The target is a CdiI immunity protein domain-containing protein from Microbacterium hydrocarbonoxydans.

Target sequence: MLRALVTWDGDPAQLTRELLSSPPFVRSGLVVLRLQDIDAAIRRFVSGRASAEDLADWAECVHTVEDIDLDDAARDLIAQALFELSTPELFGSMEDISTSLLRRISSS

Starting minibinder sequence: MRVFVQKGKGSVKFTFLDENGKKVRIAGLFVSSSGELYFGAANVSEEEYDELLELLNEAKVSAEKLSKSNNTVVDVDSLEELVKFLFKQ

Co-folded model of the target and the binder:
Amino acid sequence: MLRALVTWDGDPAQLTRELLSSPPFVRSGLVVLRLQDIDAAIRRFVSGRASAEDLADWAECVHTVEDIDLDDAARDLIAQALFELSTPELFGSMEDISTSLLRRISSS
Amino acid sequence: MRVFVQKGKGSVKFTFLDENGKKVRIAGLFVSSSGELYFGAANVSEEEYDELLELLNEAKVSAEKLSKSNNTVVDVDSLEELVKFLFKQ
Repeated sequence: MLRALVTWDGDPAQLTRELLSSPPFVRSGLVVLRLQDIDAAIRRFVSGRASAEDLADWAECVHTVEDIDLDDAARDLIAQALFELSTPELFGSMEDISTSLLRRISSS
Repeated sequence: MRVFVQKGKGSVKFTFLDENGKKVRIAGLFVSSSGELYFGAANVSEEEYDELLELLNEAKVSAEKLSKSNNTVVDVDSLEELVKFLFKQ
């Protein structure tokens, strides 16, 4: 369930609810979120496979699940990406946020 | 004032609520591993923005010092009290 949430293999809200209501042994594995997971999520929105709301919901779910760890190699950029994607009203349109993040990911 | 606080990974967002529980303003910050602060706000006055940013800069923020409270509503009398809550150990 953690890997499915990170790779957006299902509805993020439903996966999160199932994770939070699961016995501890189901939640015992840690999963590492990497820049490629952020990139793939953004491209799902950019290609029209997900709405701006869907991307924001995914980012919020991933951002709040404590058993998801961040790749140390890009921890700050990943954390900042999740912050921006989950709170687009602070930063502008999801289109502009996505364009900026893709550029920043390619430059890292 | 009533504020809904939501913590993320190195970040926190706070949604200001009116007396009916309606969202009226939102702000948030991210703190990098080196302690750099990235602050944003929407529907706040320039004065409120400047005051909050000043308080956050003075708080010696780090990701480790963010309060462990998550998805909670706090009732505070000022922005200074809000910032103290956010970084309480």

All structures and changes in binding described here are a computational model's predictions, not experimental observations.

## Proline in the first strand

What happens when the binder takes G8P, L29F and A42G together? Predicted binding is about the same, so the starting design remains the template, the running best on which each variant is built.

G8 only grazes the target's H63, whereas P8 makes a backbone hydrogen bond to it and rests against H63 and T64. The binder's K9 gains a hydrogen bond to the H63 backbone and its Y38 meets the target's Q80, but its S11 loses contact with the target's F83. F29 and G42 stay marginal. The gains and losses may cancel.

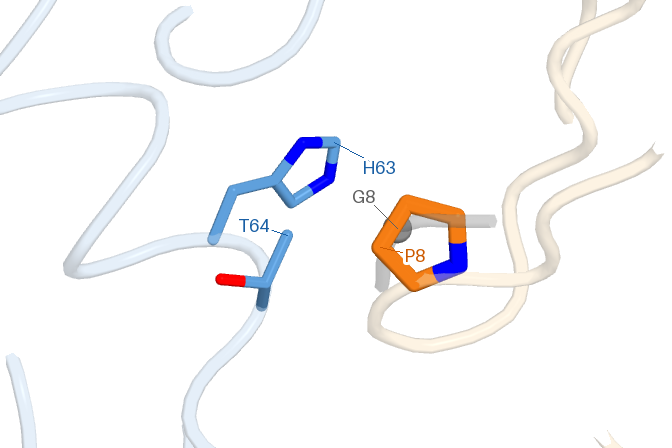
G8P beside the target's H63 and T64, with the old side chain in gray, the new one in orange and target residues in blue. Only one of the repeated predictions is pictured each time, with dashes for its possible hydrogen bonds; the description keeps to bonds found in a majority of the models.

## Tyrosine for lysine

How does the binder respond to K13Y and S32E? The variant scores level with the template and is set aside.

K13, in the second strand, forms a salt bridge with the target's E60 and lies against T87. Tyrosine gives up the bridge but hydrogen-bonds to H63 and S86, with its ring against H63, F83 and T87. Meanwhile, the binder's Q6 loses its hydrogen bond to E60, and its E32 brings a negative charge close to the target's D76. The new contacts plausibly just cover these costs.

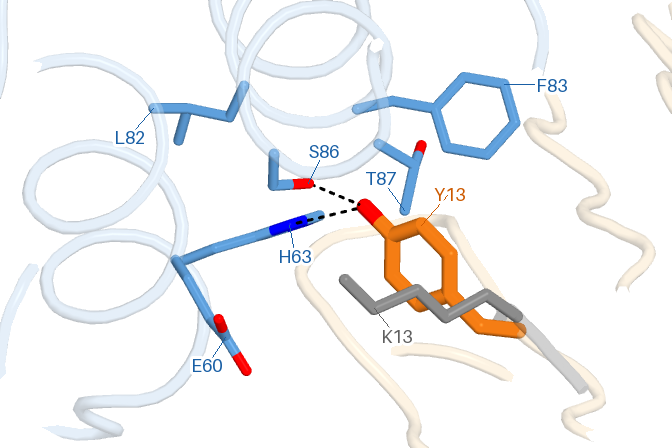
K13Y among the target's E60, H63, F83, S86 and T87.

## A methyl group in a loop

What does S33T do by itself? It is predicted to bind far more weakly.

The binder's S33 hydrogen-bonds to the target's D76 through both backbone and side chain. Threonine keeps the hydroxyl and adds just a methyl group, yet the model cannot place this variant reliably, leaving no contacts to explain the drop.

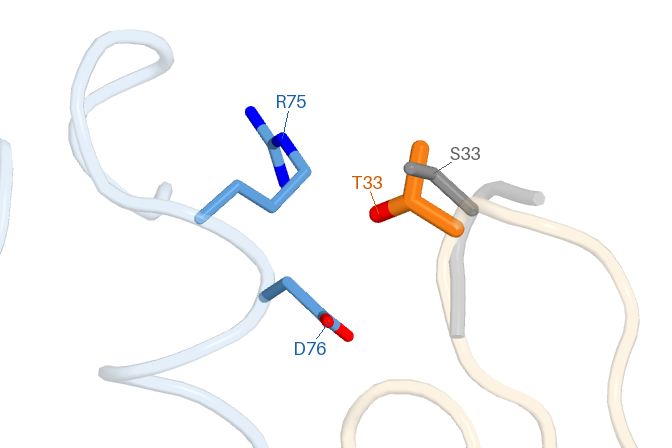
S33T near the target's R75 and D76.

## Along the binder's sheet

What is the effect of K13D, F30H and Y38F? Together they are expected to hurt, and the binding arrangement becomes uncertain.

Aspartate at 13 would offer the target's E60 a like charge in place of a salt bridge. Histidine at 30 is smaller and more polar than the phenylalanine that covers the target's D76, A79, Q80 and F83. Either could be costly, though neither can be separated from the loss of Y38's hydroxyl.

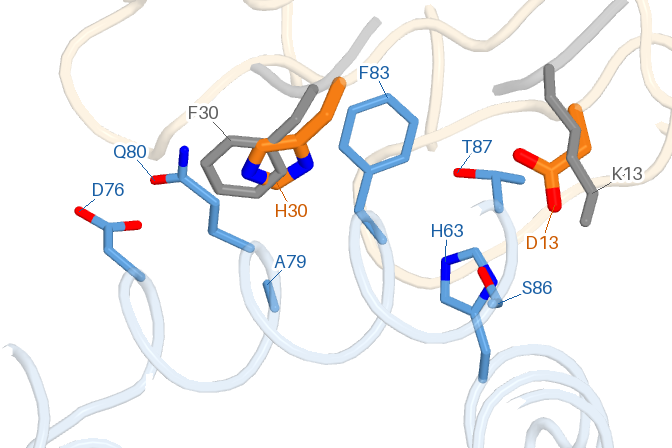
F30H and K13D with the target's H63, D76, A79, Q80, F83 and T87.

## Histidine at 63

Does A63H change anything? It scores below the template.

The binder's A63 sits in a loop with no lasting contact to the target, and the variant has no dependable docked structure. The larger side chain might disturb the binder's own fold, but that is a guess.

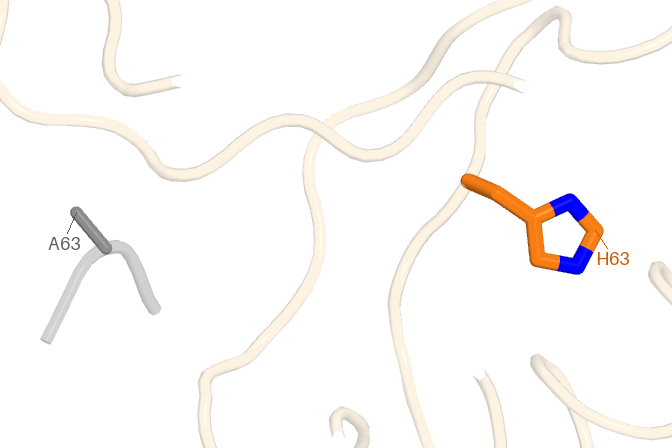
A63H, with the variant laid onto the earlier design's pose and no target residue close enough to draw.

## Trimming a leucine

What comes of L29A? The predicted effect is positive, and this variant becomes the template.

Both leucine and alanine at this third-strand position only brush the target's F83. Elsewhere, the binder's K9 gains a hydrogen bond to the backbone of the target's H63. That bond also appeared in the first variant without a net benefit, so it may not be the whole explanation. A smaller side chain could let the sheet settle a little differently.

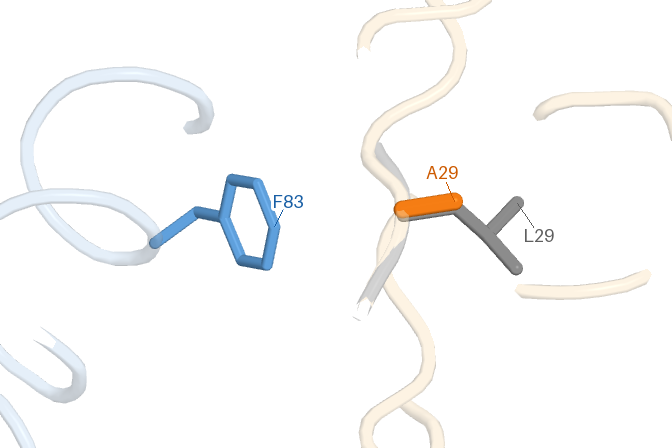
L29A next to the target's F83.

## Removing a hydroxyl

How does S67A fare? Predicted binding is essentially unchanged, and the mutation is not kept.

Neither serine nor alanine at this binder loop position engages the target, so the hydroxyl appears dispensable.

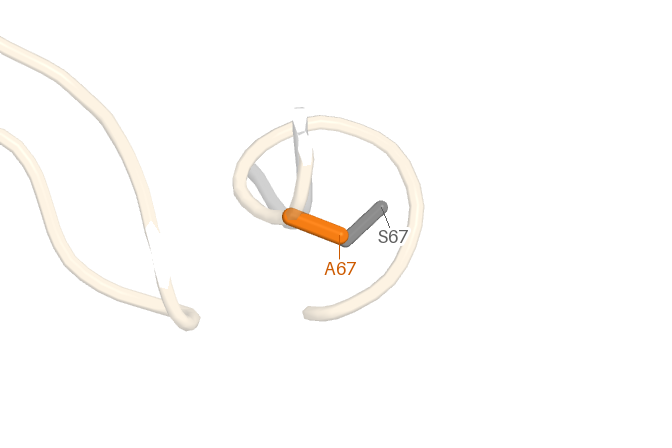
S67A, with no target residue close enough to draw.

## A loop and a helix

What about S69N with L79F? The pair is predicted to bind more tightly, and both mutations join L29A in the template.

The binder's S69 hydrogen-bonds to the target's E66. Asparagine reaches farther, bonding to the backbone of H63 and T64 while resting against E66. An amide is a natural partner for exposed backbone, which makes this an appealing explanation. However, the binder's F79, in its second helix and away from the target, could contribute through the fold.

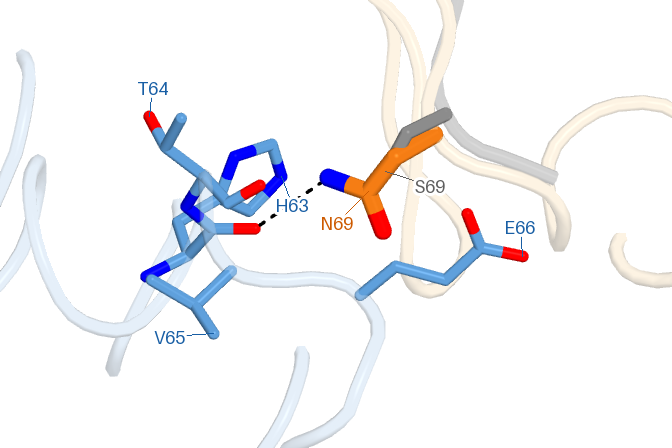
S69N beside the target's H63, T64, V65 and E66.

## Two smaller side chains

Where do S11A and Y38V leave the design? It scores about the same, so the template stands.

Alanine at 11 loses serine's hydrogen bond to the target's H63 but keeps the contact with F83. In the fourth strand, valine at 38 trades tyrosine's contact with the target's Q80 for one with F91, and the binder's K13 now also lies against F83. Nonpolar contacts may be making up for the missing hydrogen bond.

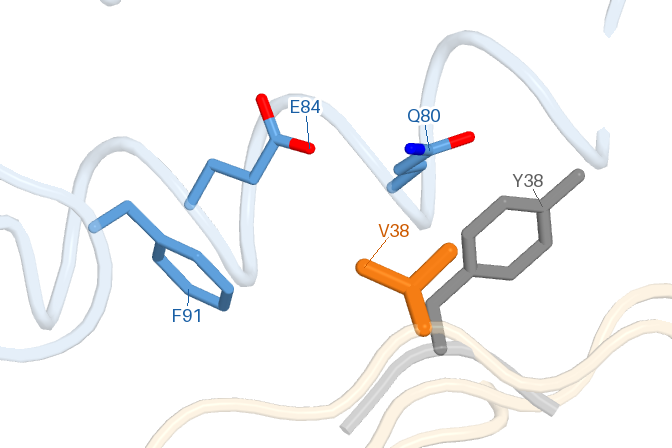
Y38V with the target's Q80, E84 and F91.

## Glutamate in the third strand

What does A27E do? The variant scores far below the template.

The binder's residue 27 is only just in touch with the target's L90, before and after, so the contacts do not explain the loss. Possibly a long, charged side chain fits poorly where a small alanine sat.

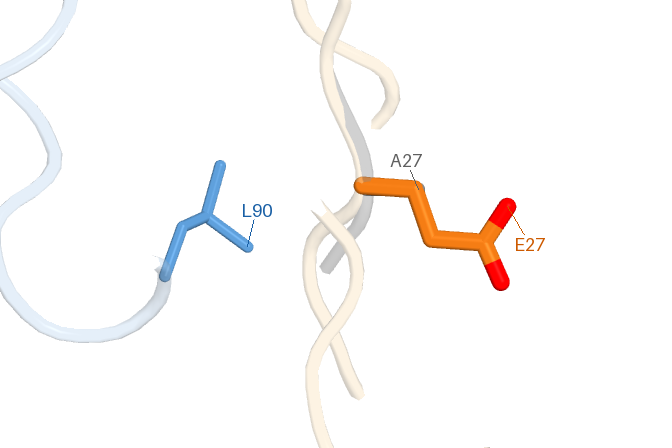
A27E near the target's L90.

## Valine and glutamine

How do G28V and Y38Q perform together? They are expected to hurt.

Locally, both look attractive. Where G28 hardly reaches the target, valine meets its F83, L90 and F91, and Q38 hydrogen-bonds to Q80 while lying against F83. But the binder's I26 loses its hold on the target's E89 and L90. The added bulk at 28 may prop the strand away from the surface, exchanging established contacts for less useful ones.

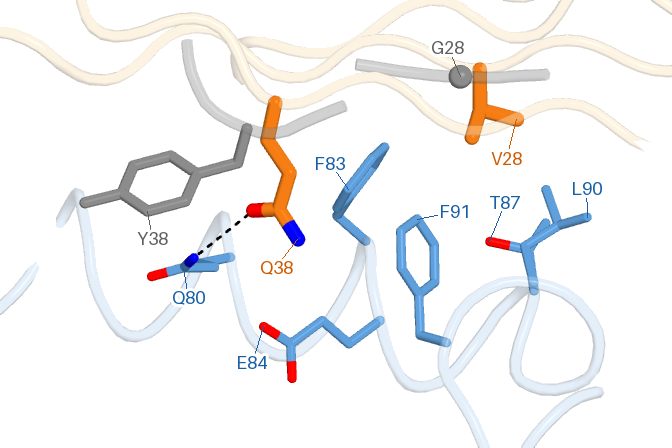
G28V and Y38Q facing the target's Q80, F83, L90 and F91.

## Tyrosine, glutamate and glycine

What follows from K7Y, S33E and A42G? The variant is predicted to bind more weakly.

E33 keeps the backbone hydrogen bond to the target's D76 and lies against R75 and D76, but it replaces a hydrogen-bonding hydroxyl with a charge that should repel the aspartate. Y7 loses lysine's faint contact with the target's H63, and G42 stays peripheral. The binder's G8, K9 and N69 all lose hydrogen bonds involving H63. Both ends of this contact region suffer, and no single mutation can be blamed.

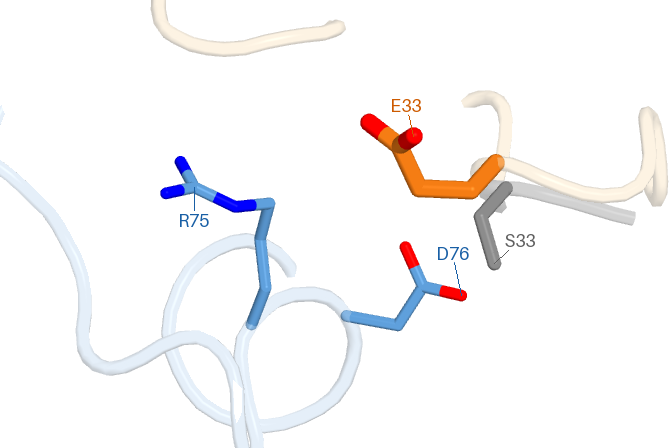
S33E beside the target's R75 and D76.

## Proline at 9

How does the design respond to K9P, G28I and A42M? The predicted effect is strongly negative, with no trustworthy placement on the target.

The binder's K9 normally stretches along the target's H63 and L70 and hydrogen-bonds to the backbone of H63 and V65. Proline has neither the reach nor the donor groups for that job. I28 and M42 also add bulk near the target's L90, so several causes are plausible.

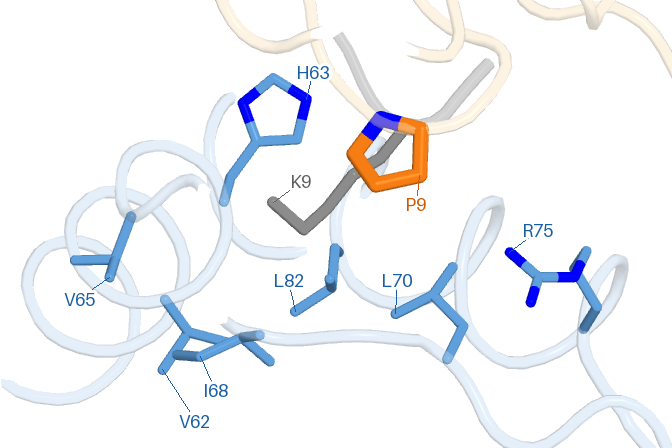
K9P near the target's H63, V65, I68 and L70.

## Branching in the fourth strand

What do Y38T and A42V bring? There is no clear predicted change, and neither is carried forward.

T38 hydrogen-bonds to the target's Q80, where tyrosine simply rested against it, and V42 makes firmer contact with the target's L90 than alanine did. Both strand positions seem to tolerate small branched residues without profiting from them.

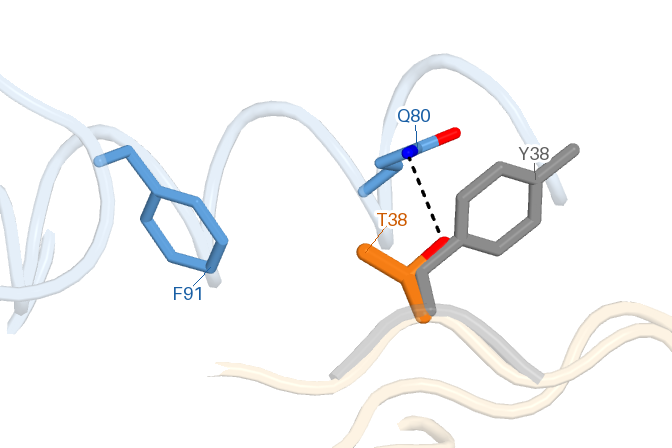
Y38T with the target's Q80 and F91.

## Three small changes

What happens with M1P, G8A and S33T? The variant scores above the template and replaces it, carrying all three forward.

T33 keeps both the backbone and side-chain hydrogen bonds to the target's D76 and now nestles against it too. A8 preserves glycine's backbone bond to the target's H63 and may stiffen the first strand. P1 stays clear of the target, while the binder's N69 loses its bond to the H63 backbone.

S33T alone was strongly unfavorable in the starting design. Its effect may depend on the surrounding sequence, or its companions may outweigh it, so it cannot take the credit here.

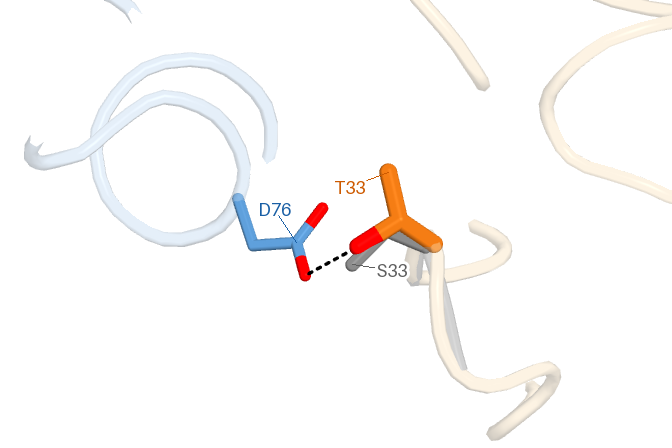
S33T against the target's D76.

## Two strands and a helix

What is the result of V3I, S11A and F87K? Predicted binding is much weaker.

A11 again loses the hydrogen bond to the target's H63, and the binder's I26 comes away from the target's E89 and L90. New polar contacts do not rescue it: the binder's K9 bonds to the target's I68 backbone, K13 to H63, and R25 forms a salt bridge with E60.

Since S11A was tolerated alongside Y38V, suspicion also falls on binder positions 3 and 87, neither of which contacts the target. Replacing a helix phenylalanine with lysine could unsettle the binder's core.

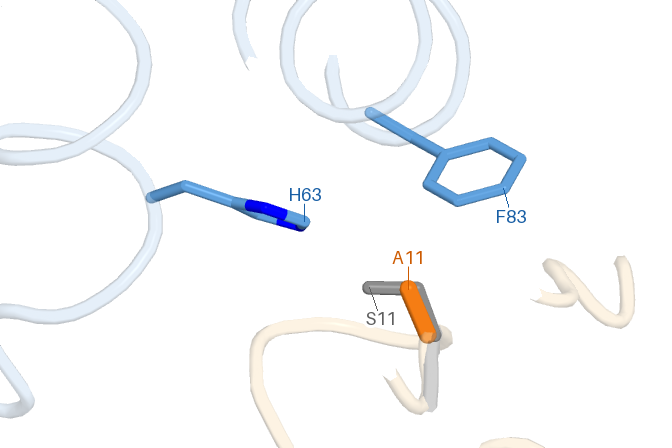
S11A with the target's H63 and F83.

## Moving an arginine

How do R25L and N71R work out? They are expected to hurt badly.

R25 has no stable contact in the template, while leucine there settles against the target's T87, E89 and L90. Its neighbor I26 loses E89 and L90, so L25 seems to displace an existing contact. R71 stays off the target. The binder's N69 also loses its bond to the target's T64 backbone, and A8's new contact with H63 does not appear to compensate.

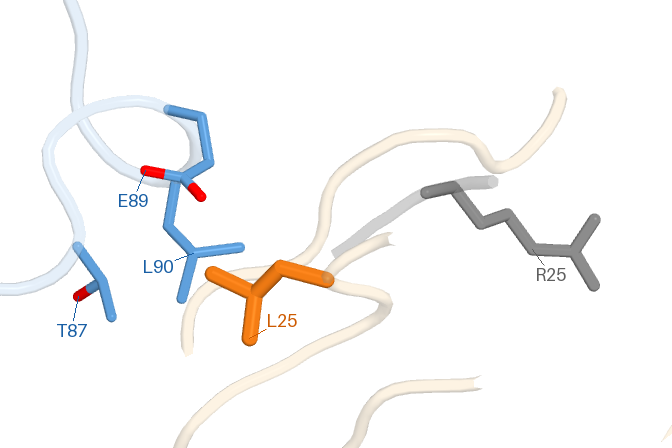
R25L with the target's T87, E89 and L90, the old binder laid onto the new pose.

## A pair of methionines

What do A27M and A41M do? This variant scores well below the template.

Both alanines lie at the fringe of the target's L90, and the longer side chains gain nothing there: M27 loses touch and M41 remains marginal. The binder's N69 lets go of the target's T64 and E66, although A8 gains contact with H63 and K9 bonds to the I68 backbone. Taken with A27E, this suggests that position 27 has little room, though A41M may share the blame.

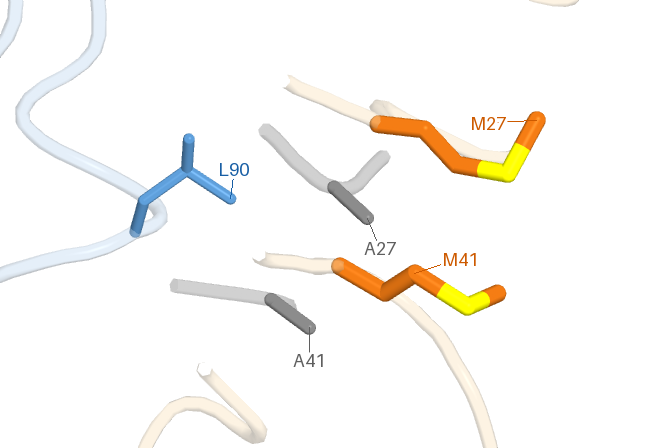
A41M and A27M near the target's L90.

## Glutamate at 34

What is the effect of S34E with Y38V? The pair is predicted to bind far more weakly.

V38 again exchanges the target's Q80 for F91, a swap tolerated earlier alongside S11A. That points tentatively to E34, which puts a negative charge near the target's D76, though it only skims that residue, as serine did. The binder's N69 also loses contact with the target's E66, while A8 gains contact with H63.

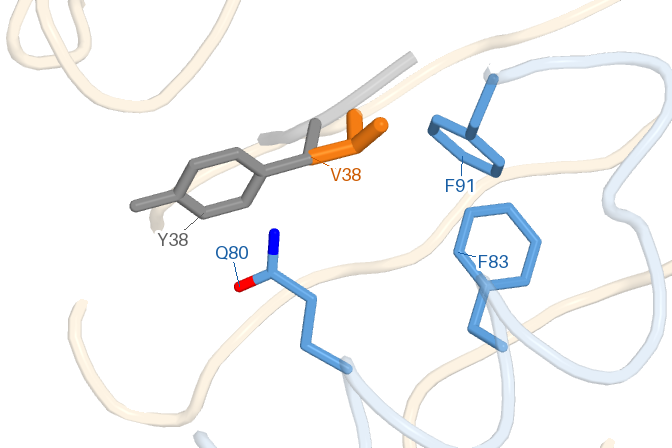
Y38V with the target's Q80, F83 and F91.

## What this target wants

The best design carries M1P, G8A, L29A, S33T, S69N and L79F. It is predicted to bind far more tightly than the starting design, with a confidently modelled interface.

Final sequence: PRVFVQKAKGSVKFTFLDENGKKVRIAGAFVSTSGELYFGAANVSEEEYDELLELLNEAKVSAEKLSKNNNTVVDVDSFEELVKFLFKQ

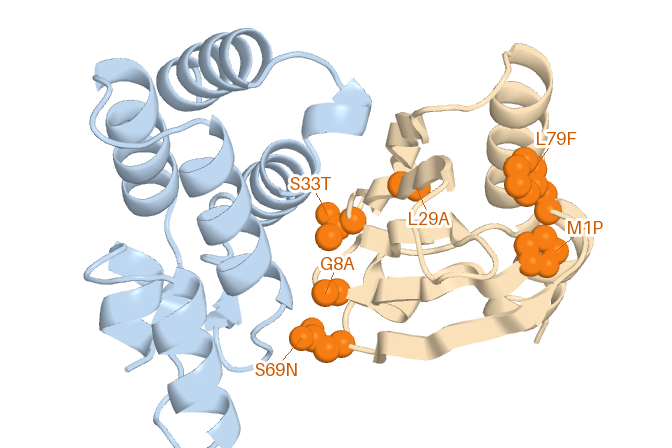
The whole final complex, with the target in pale blue, the binder in pale orange and side chains that differ from the start as orange spheres.

The predictions favor hydrogen-bonding partners around the target's H63 to E66. The binder supplies the backbone of A8, a long donor at K9, a small residue at S11 and an amide at N69. K13 pairs with the target's E60 and also meets F83, S86 and T87, although tyrosine was tolerated there alongside S32E.

On the nonpolar side, they favor keeping an aromatic F30 across the target's D76, A79, Q80 and F83, and a hydrophobic I26 against E89 and L90. Every variant seen to lose those I26 contacts scores lower. Small residues are preferred at binder positions 27 to 29, while 38 accepts several side chains. At 33, a small hydroxyl-bearing residue suits the target's D76, with the choice of serine or threonine apparently depending on context.

The predictions argue against acidic residues at binder positions 13, 27, 33 and 34, proline at 9, and bulk that crowds I26, though most of that evidence comes from combined mutations. Extra contacts seem to be worth little when they cost the ones already holding the interface together.